Student: The target is a pyridoxamine 5'-phosphate oxidase N-terminal domain-containing protein from Terrabacter.

Target sequence: MTPAEEVARARFVLLATFRASGEAVSTPVWIVRDDDRLAILTDLDSGKVRRLARDSTVTLVPCTPGGEPTVATPPVRGRALVVTDPDVVRHVWSLVRRKYVVEHAVIRVLGRFRPSWRRWTGPQAVLRLELDDVDA

Starting minibinder: GPLTPLQLYVITRLIEYIIFLYEQYEDKVDPDDPSDVSDEDKERYREGFLDAAAFRLGLIVAIIKAA

Folding the sequences together gives this model.
């Protein structure tokens, strides 16, 4: 399986973005398939979004929620475009919510008091990915 | 009593999500330029993380007590 195929199948990927110095900063993020594209939902007010505003270069590798790589394939290089269109964000949000079906059910049974998910996240952005053709 | 496989699964997912939220918090408070994130914003992000984590820890405790 190619590195790009491993990324496309993942629930979480370790996303590297780059400081002005060239230093990589890596953060685990949710990745979802949206038709033929890959998208990441993340906080608008975050280091990764600020870094992408200067340098759209990224690398991706499948990981655990804590950022430990889960595959032996090398990281995939690409570019990430930050999208803030509310319709796009809402659409990708719905795709991500499906990943939390079990936790959502437990919350509804044990505690229906606070939607802490919403309180934590604040304004969101979508990263649209263009992966480089590593096989060429 | 002993935890069911479903209860263990839910607890595991809750723990994983707390870890993931911590990673998002770190990215929010680690600016390239110190002026990008104020001390007030860092405190707000810290409180948001702690609140979200505490809620999920409360759910974990509730599941354990129900067993």
């Amino acid at each position: 399986m190619t590195p790009a195929e491993e990324v496309a199948r993942a629930r979480f990927v370790l996303l590297a973005t780059f400081r002005a110095s060239g230093e990589a900063v890596s953060t685990p993020v949710w990745i979802v398939r949206d038709d033929d594209r890959l998208a990441i939902l993340t906080d608008l007010d975050s280091g990764k979004v600020r870094r992408l505003a200067r340098d759209s270069t990224v690398t991706l590798v499948p990981c655990t929620p804590g950022g430990e790589p889960t595959v032996a394939t090398p990281p995939v290089r690409g570019r990430a475009l930050v999208v803030t269109d509310p319709d796009v964000v809402r659409h990708v949000w719905s795709l991500v919510r499906r990943k939390y079906v079990v936790e959502h059910a437990v919350i509804r049974v044990l505690g229906r008091f606070r939607p802490s998910w919403r309180r934590w996240t604040g304004p969101q952005a979508v990263l649209r990915l263009e992966l480089d053709d590593v096989d060429a | 009593g002993p935890l069911t496989p479903l209860q263990l699964y839910v607890i595991t997912r809750l723990i994983e999500y707390i870890i993931f939220l911590y990673e998002q918090y770190e990215d929010k408070v680690d600016p390239d330029d110190p002026s990008d994130v104020s001390d007030e914003d860092k405190e707000r992000y810290r409180e948001g993380f702690l609140d979200a984590a505490a809620f999920r820890l409360g759910l974990i405790v509730a599941i354990i007590k129900a067993a």

All structures and binding outcomes here are computed predictions, not measurements.

The first round is Glu16Trp+Asp27Gln. In the binder's first helix, Glu16 rests against target Pro65, while Asp27 forms salt bridges with target Lys48 and Arg51 and hydrogen bonds to the backbone of Gly47 and Lys48. Is weaker binding predicted?

Tutor: Yes, far weaker binding is predicted, so the starting design remains the reference. No reliable pose emerges. Losing the aspartate's charge is a plausible cause, but the bulky tryptophan could also contribute.

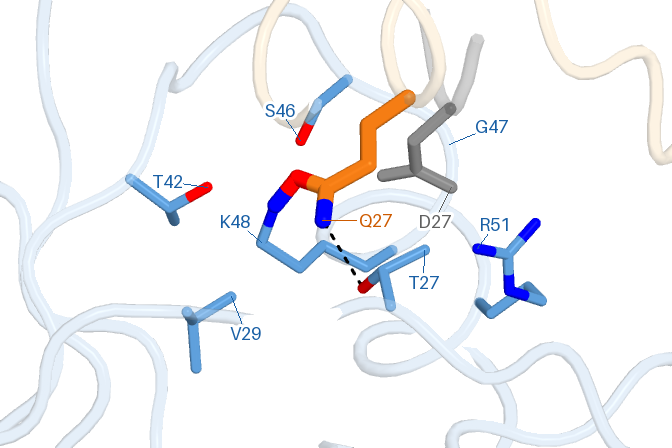
Asp27Gln, with the old side chain gray, the new one orange, and target residues including Gly47, Lys48 and Arg51 blue. The close-ups each come from a single predicted structure, whose polar contacts are dashed; only those that persist from model to model count as bonds in the text.

Student: Binder Ile19 grazes target Gly66, and binder Leu21 lies against target Trp120. How would you classify Ile19Asn+Leu21Val?

Tutor: Neutral for predicted affinity, so the reference stays. Asn19 still grazes Gly66, while the shorter Val21 has no steady partner. A few hydrophobic contacts elsewhere also disappear, which suggests some of this packing is dispensable.

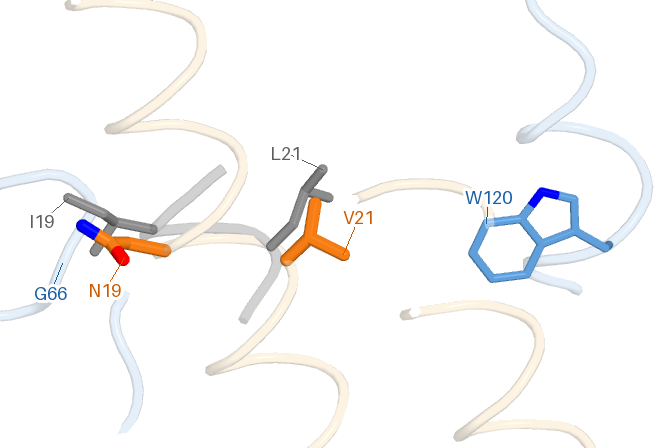
Ile19Asn+Leu21Val with target Gly66 and Trp120.

Student: Binder Asp27 sits against target Thr27, Gly47 and Lys48 and pairs with Arg51. Is Asp27Tyr an upgrade?

Tutor: No, it's a large predicted downgrade and is dropped. The binder has no dependable placement. This edit stands alone, so it suggests that the site's backbone groups and positive charges want a small carboxylate, which a neutral ring cannot replace.

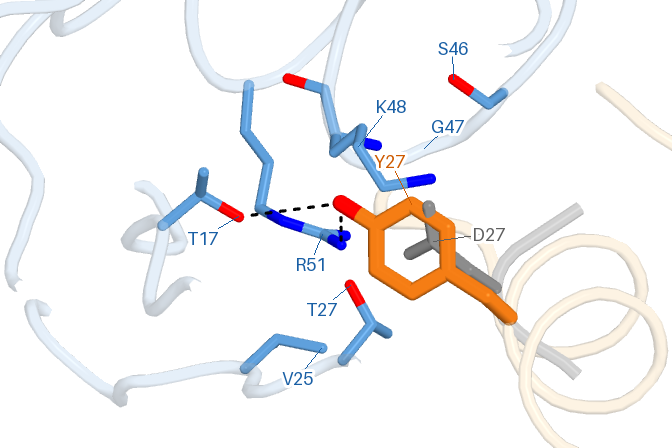
Asp27Tyr with target Thr27, Gly47, Lys48 and Arg51.

Student: Binder Lys28 forms a salt bridge with target Asp43, hydrogen bonds to the Asp45 backbone, and touches Ser46 and Trp120. Would predicted binding be better or worse after Lys28Pro?

Tutor: Much worse, the prediction says, with no trustworthy pose, so lysine stays. Proline lacks both a polar side chain and a backbone NH, and may distort the helix end that holds binder Asp27.

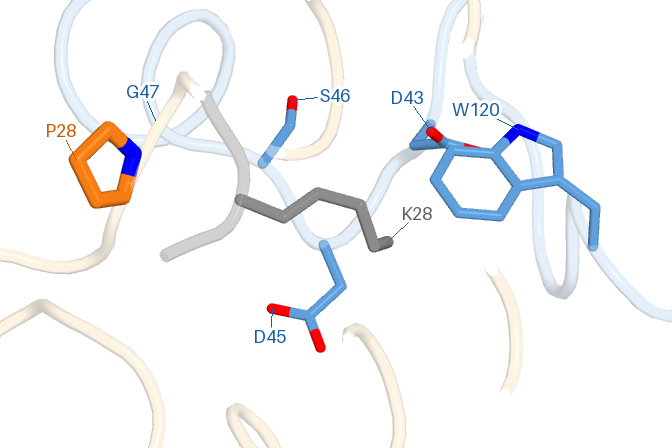
Lys28Pro laid onto the earlier pose, with target Asp43, Asp45, Ser46 and Trp120.

Student: Binder Glu23 touches target Pro28, and Pro31 in the binder's loop brushes target Arg19 and Arg50. Is weaker binding expected from Glu23Lys+Pro31Gly?

Tutor: No, better binding is expected, and this becomes the reference. Lys23 still touches Pro28, and Gly31 brushes Arg19. Binder Lys28 and Asp30 gain backbone hydrogen bonds to target Arg50, although binder Asp32 loses its salt bridge to target Arg51. Glycine may let the loop settle more comfortably, but neither edit can be credited alone.

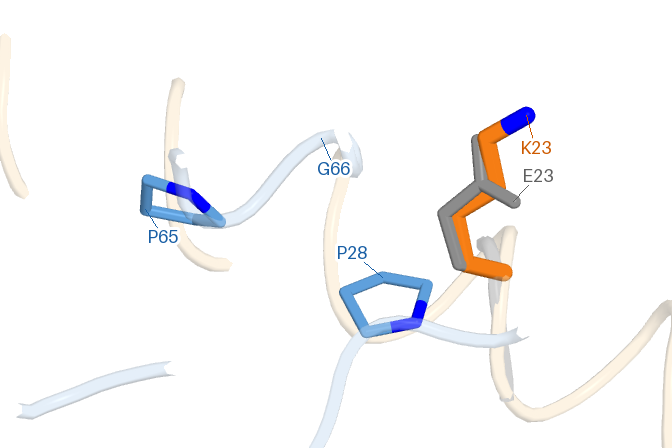
Glu23Lys with target Pro28, Pro65 and Gly66.

Student: Binder Lys28 now pairs with target Asp45 and touches Asp43, Ser46 and Trp120. Phe49, in the binder's second helix, also meets Trp120. How would you classify Lys28His+Phe49Lys?

Tutor: Strongly affinity-reducing in the prediction, so it is discarded. His28 hydrogen bonds with target Asp45 and Arg50, and Lys49 forms a salt bridge with target Asp43. Neither rests against Trp120, a loss that may outweigh the new charge pair.

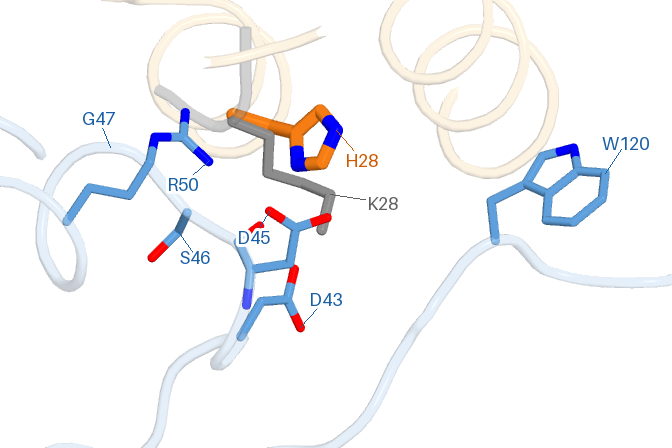
Lys28His with target Asp43, Asp45, Arg50 and Trp120.

Student: Binder Val10 contacts target Val106, and binder Tyr25 only skims target Trp120. Is Val10Ile+Tyr25Phe an upgrade?

Tutor: No, it's a predicted sideways move, and the reference holds. Both new residues keep the same partners, so the added methyl group and the missing hydroxyl seem to matter little.

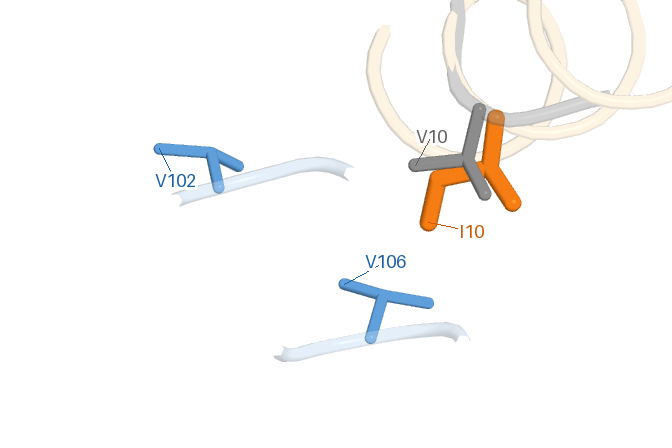
Val10Ile with target Val102 and Val106.

Student: Binder Tyr9 lightly touches target Val102. Would predicted binding be better or worse after Tyr9Ile?

Tutor: Neither; it is expected to be similar, and tyrosine stays. Ile9 makes no lasting contact, but there was probably little to lose.

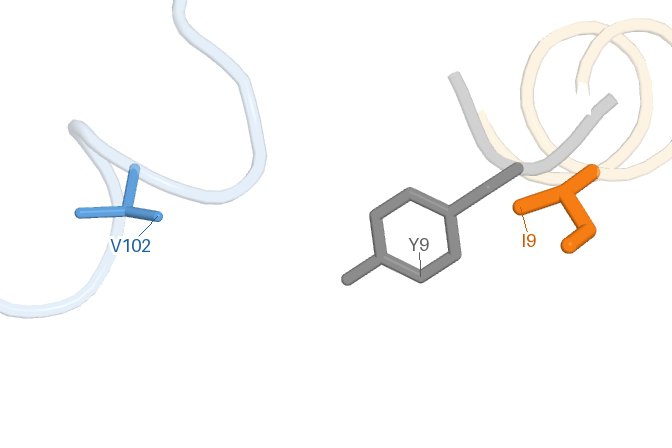
Tyr9Ile with target Val102.

Student: The binder's loop residue Asp32 forms salt bridges with target Arg19 and Arg54, and binder Phe49 leans on target Trp120. Is weaker binding predicted for Asp32Asn+Phe49Pro?

Tutor: Yes, much weaker binding is predicted, and neither edit is kept. The pose shifts, Asn32 makes only glancing contacts, and Pro49 has no steady partner. Lost charge pairing and a proline disrupting the second helix are both plausible causes.

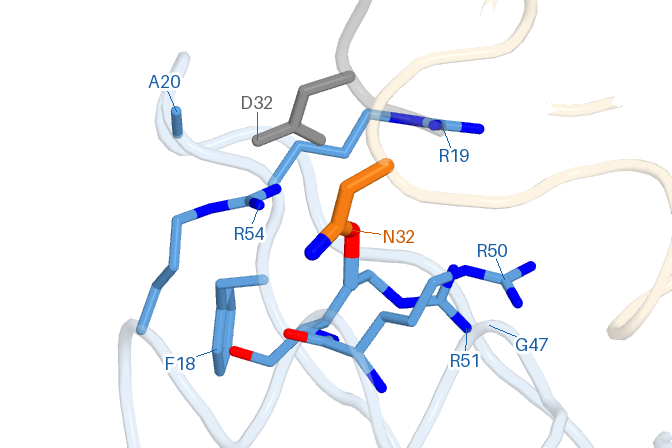
Asp32Asn with target Arg19, Arg50, Arg51 and Arg54.

Student: Binder Tyr17 just reaches target Trp30 and Tyr100. How would you classify Tyr17His?

Tutor: Neutral, as modelled, so the reference is unchanged. His17 settles against target Tyr100 and Trp117. The contacts don't explain why this closer fit brings no gain.

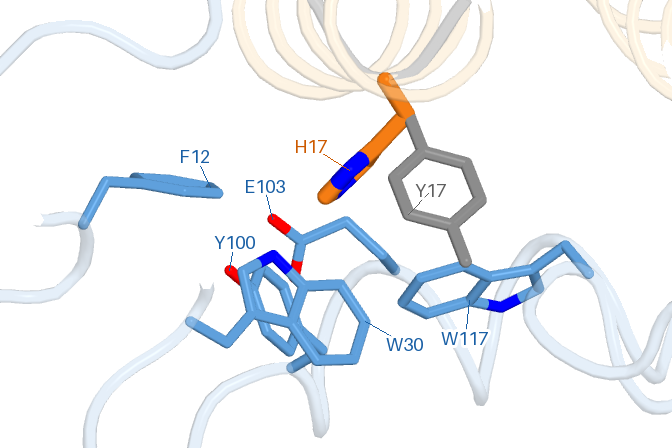
Tyr17His with target Trp30, Tyr100 and Trp117.

Student: Binder Phe20 nestles among target Phe12, Pro28, Val29, Trp30 and Pro65. Is Phe20Tyr an upgrade?

Tutor: No, it's a sideways move for predicted binding, and phenylalanine stays. Tyr20 retains Phe12, Val29 and Trp30, suggesting that the shared aromatic ring does the work in this hydrophobic patch.

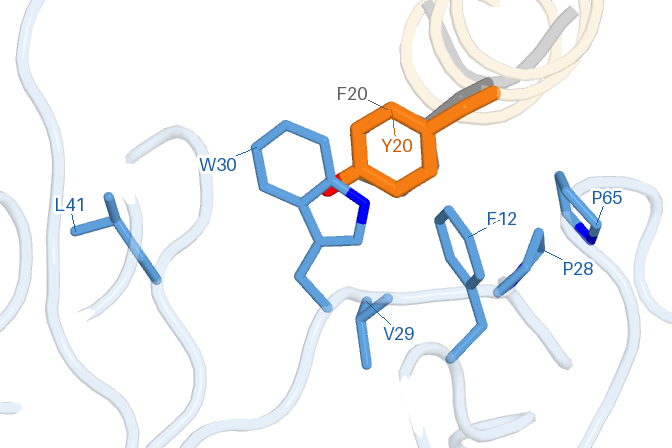
Phe20Tyr with target Phe12, Val29, Trp30 and Pro65.

Student: Binder Asp30 pairs with target Arg19 and Arg51 and makes a backbone hydrogen bond to Arg50. Would predicted binding be better or worse after Asp30Glu?

Tutor: Worse, by the prediction, so aspartate stays. Glu30 keeps the Arg19 salt bridge but loses the other two links, and neighboring loop contacts rearrange. Since the charge is the same, the extra length is the likely problem.

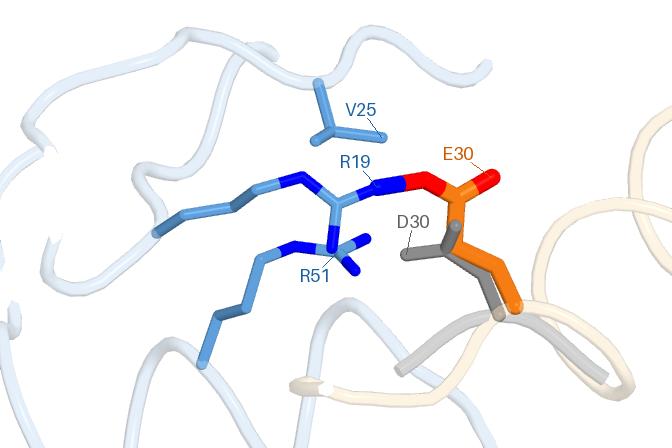
Asp30Glu with target Arg19, Val25 and Arg51.

Student: Back to binder Tyr17 and its faint contact with target Trp30 and Tyr100. Is weaker binding expected from Tyr17Phe?

Tutor: No, comparable binding is expected, and the reference stands. Phe17 lies against Trp30, and the hydroxyl appears unnecessary.

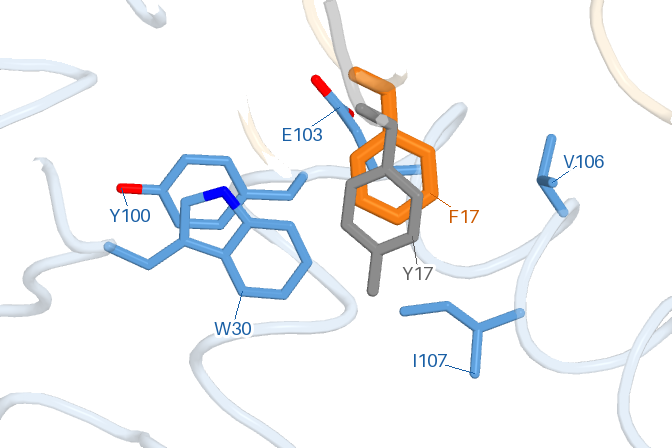
Tyr17Phe with target Trp30, Tyr100 and Glu103.

Student: Tyr17Leu+Lys28Gln changes that same tyrosine, along with the binder lysine that pairs with target Asp45 and touches Asp43, Ser46 and Trp120. How would you classify it?

Tutor: Affinity-enhancing in the prediction, making it the new reference. Leu17 meets target Trp117. Gln28 keeps Asp43, Ser46 and the backbone hydrogen bond to target Arg50, and bonds to the Asp45 backbone. Position 28 apparently needs no positive charge here, though either edit could be behind the gain.

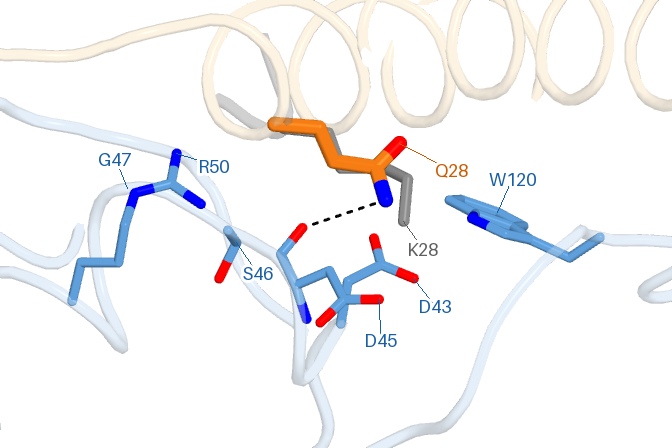
Lys28Gln with target Asp43, Asp45, Ser46 and Arg50.

Student: Binder Asp32 pairs with target Arg19 and Arg54, while Phe55, on the binder's second helix, lies against target Trp117 and Arg119. Is Asp32Gln+Phe55Leu an upgrade?

Tutor: No, it's a predicted downgrade and is set aside. Gln32 hydrogen bonds instead to target Arg50 and the Asp45 backbone, and Leu55 only skims target Ser116 and Arg118. The new bonds probably fail to repay the lost salt bridges and aromatic packing.

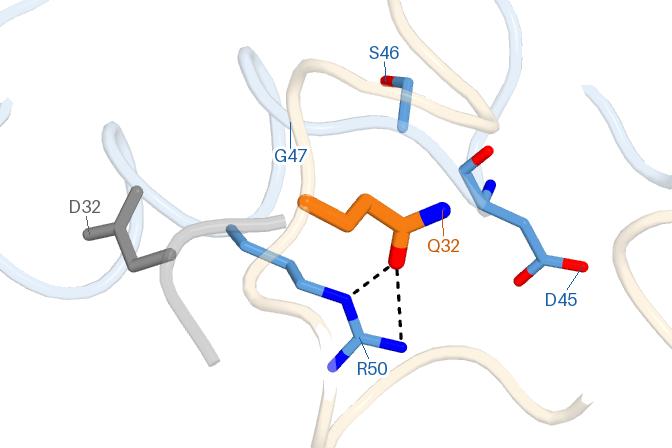
Asp32Gln, with the old binder laid onto the new pose, beside target Asp45, Ser46 and Arg50.

Student: Binder Asp27 bonds to the target backbone at Gly47 and Lys48 and pairs with Lys48 and Arg51, while binder Phe55 still meets target Trp117 and Arg119. Would predicted binding be better or worse after Asp27Trp+Phe55Leu?

Tutor: Far worse, as computed, so the reference stays. No convincing pose appears, just as with glutamine or tyrosine at binder position 27. That points to the missing aspartate, although Phe55Leu may add to the damage.

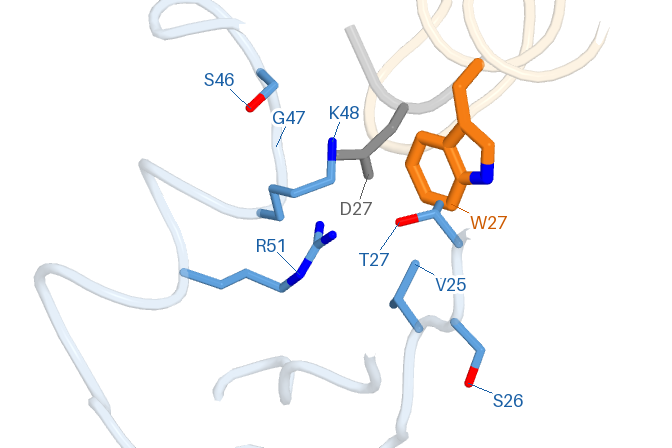
Asp27Trp with target Thr27, Gly47, Lys48 and Arg51.

Student: Arg56, in the binder's second helix, brushes target Trp117, Arg118 and Arg119. Is weaker binding predicted for Arg56Ile?

Tutor: No, better binding is predicted, and it becomes the reference. The pose shifts and Ile56 rests against target Val106. Binder Val10 and Arg13 gain contact with target Val102, and binder Glu16 with target Phe12, while some other first-helix contacts fade. Removing a positive charge near target arginines and adding a hydrophobic partner for valine may both help.

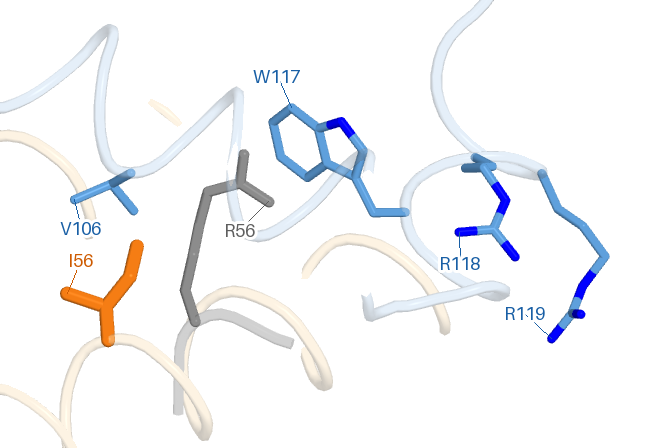
Arg56Ile with target Val106, Trp117, Arg118 and Arg119.

Student: Which design is best overall?

Tutor: The one carrying Tyr17Leu+Glu23Lys+Lys28Gln+Pro31Gly+Arg56Ile. It is predicted to bind far better than the start, with a confidently modelled interface.

Final sequence: GPLTPLQLYVITRLIELIIFLYKQYEDQVDGDDPSDVSDEDKERYREGFLDAAAFILGLIVAIIKAA

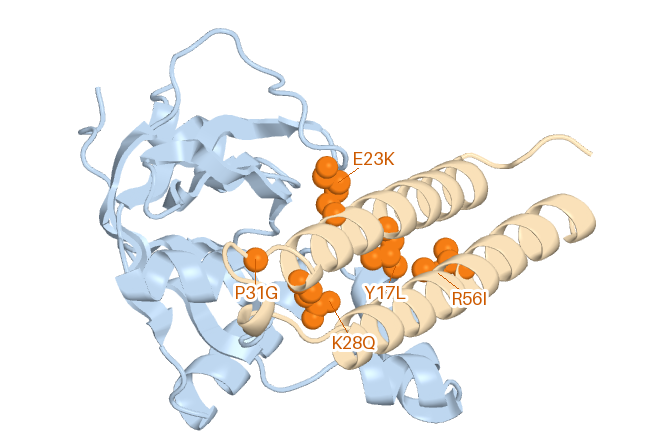
The final complex, with the target pale blue, the binder pale orange, and side chains that differ from the start as orange spheres.

Student: So what does this target want from a binder?

Tutor: The predictions favor short acidic side chains facing the target's Arg19, Lys48 and Arg51. Binder Asp27 is the clearest case, and at Asp30 even glutamate falls short. Binder Asp32 probably helps too, although it is only ever changed alongside another edit. Nearby, the favored binder has a hydrogen-bonding glutamine at 28, lysine at 23 and glycine at 31, each introduced as part of a pair.

They also favor hydrophobic packing: an aromatic ring at binder position 20 against target Phe12, Val29 and Trp30, binder Leu17 and Ile56 against target Val106, and probably binder Phe49 against target Trp120 and binder Phe55 against target Val109 and Leu110.

On the binder, they argue against neutral or bulky replacements for Asp27, against proline at 28 and, less certainly, against proline or lysine at 49. The edits at binder positions 9, 10, 19, 21 and 25 make little predicted difference.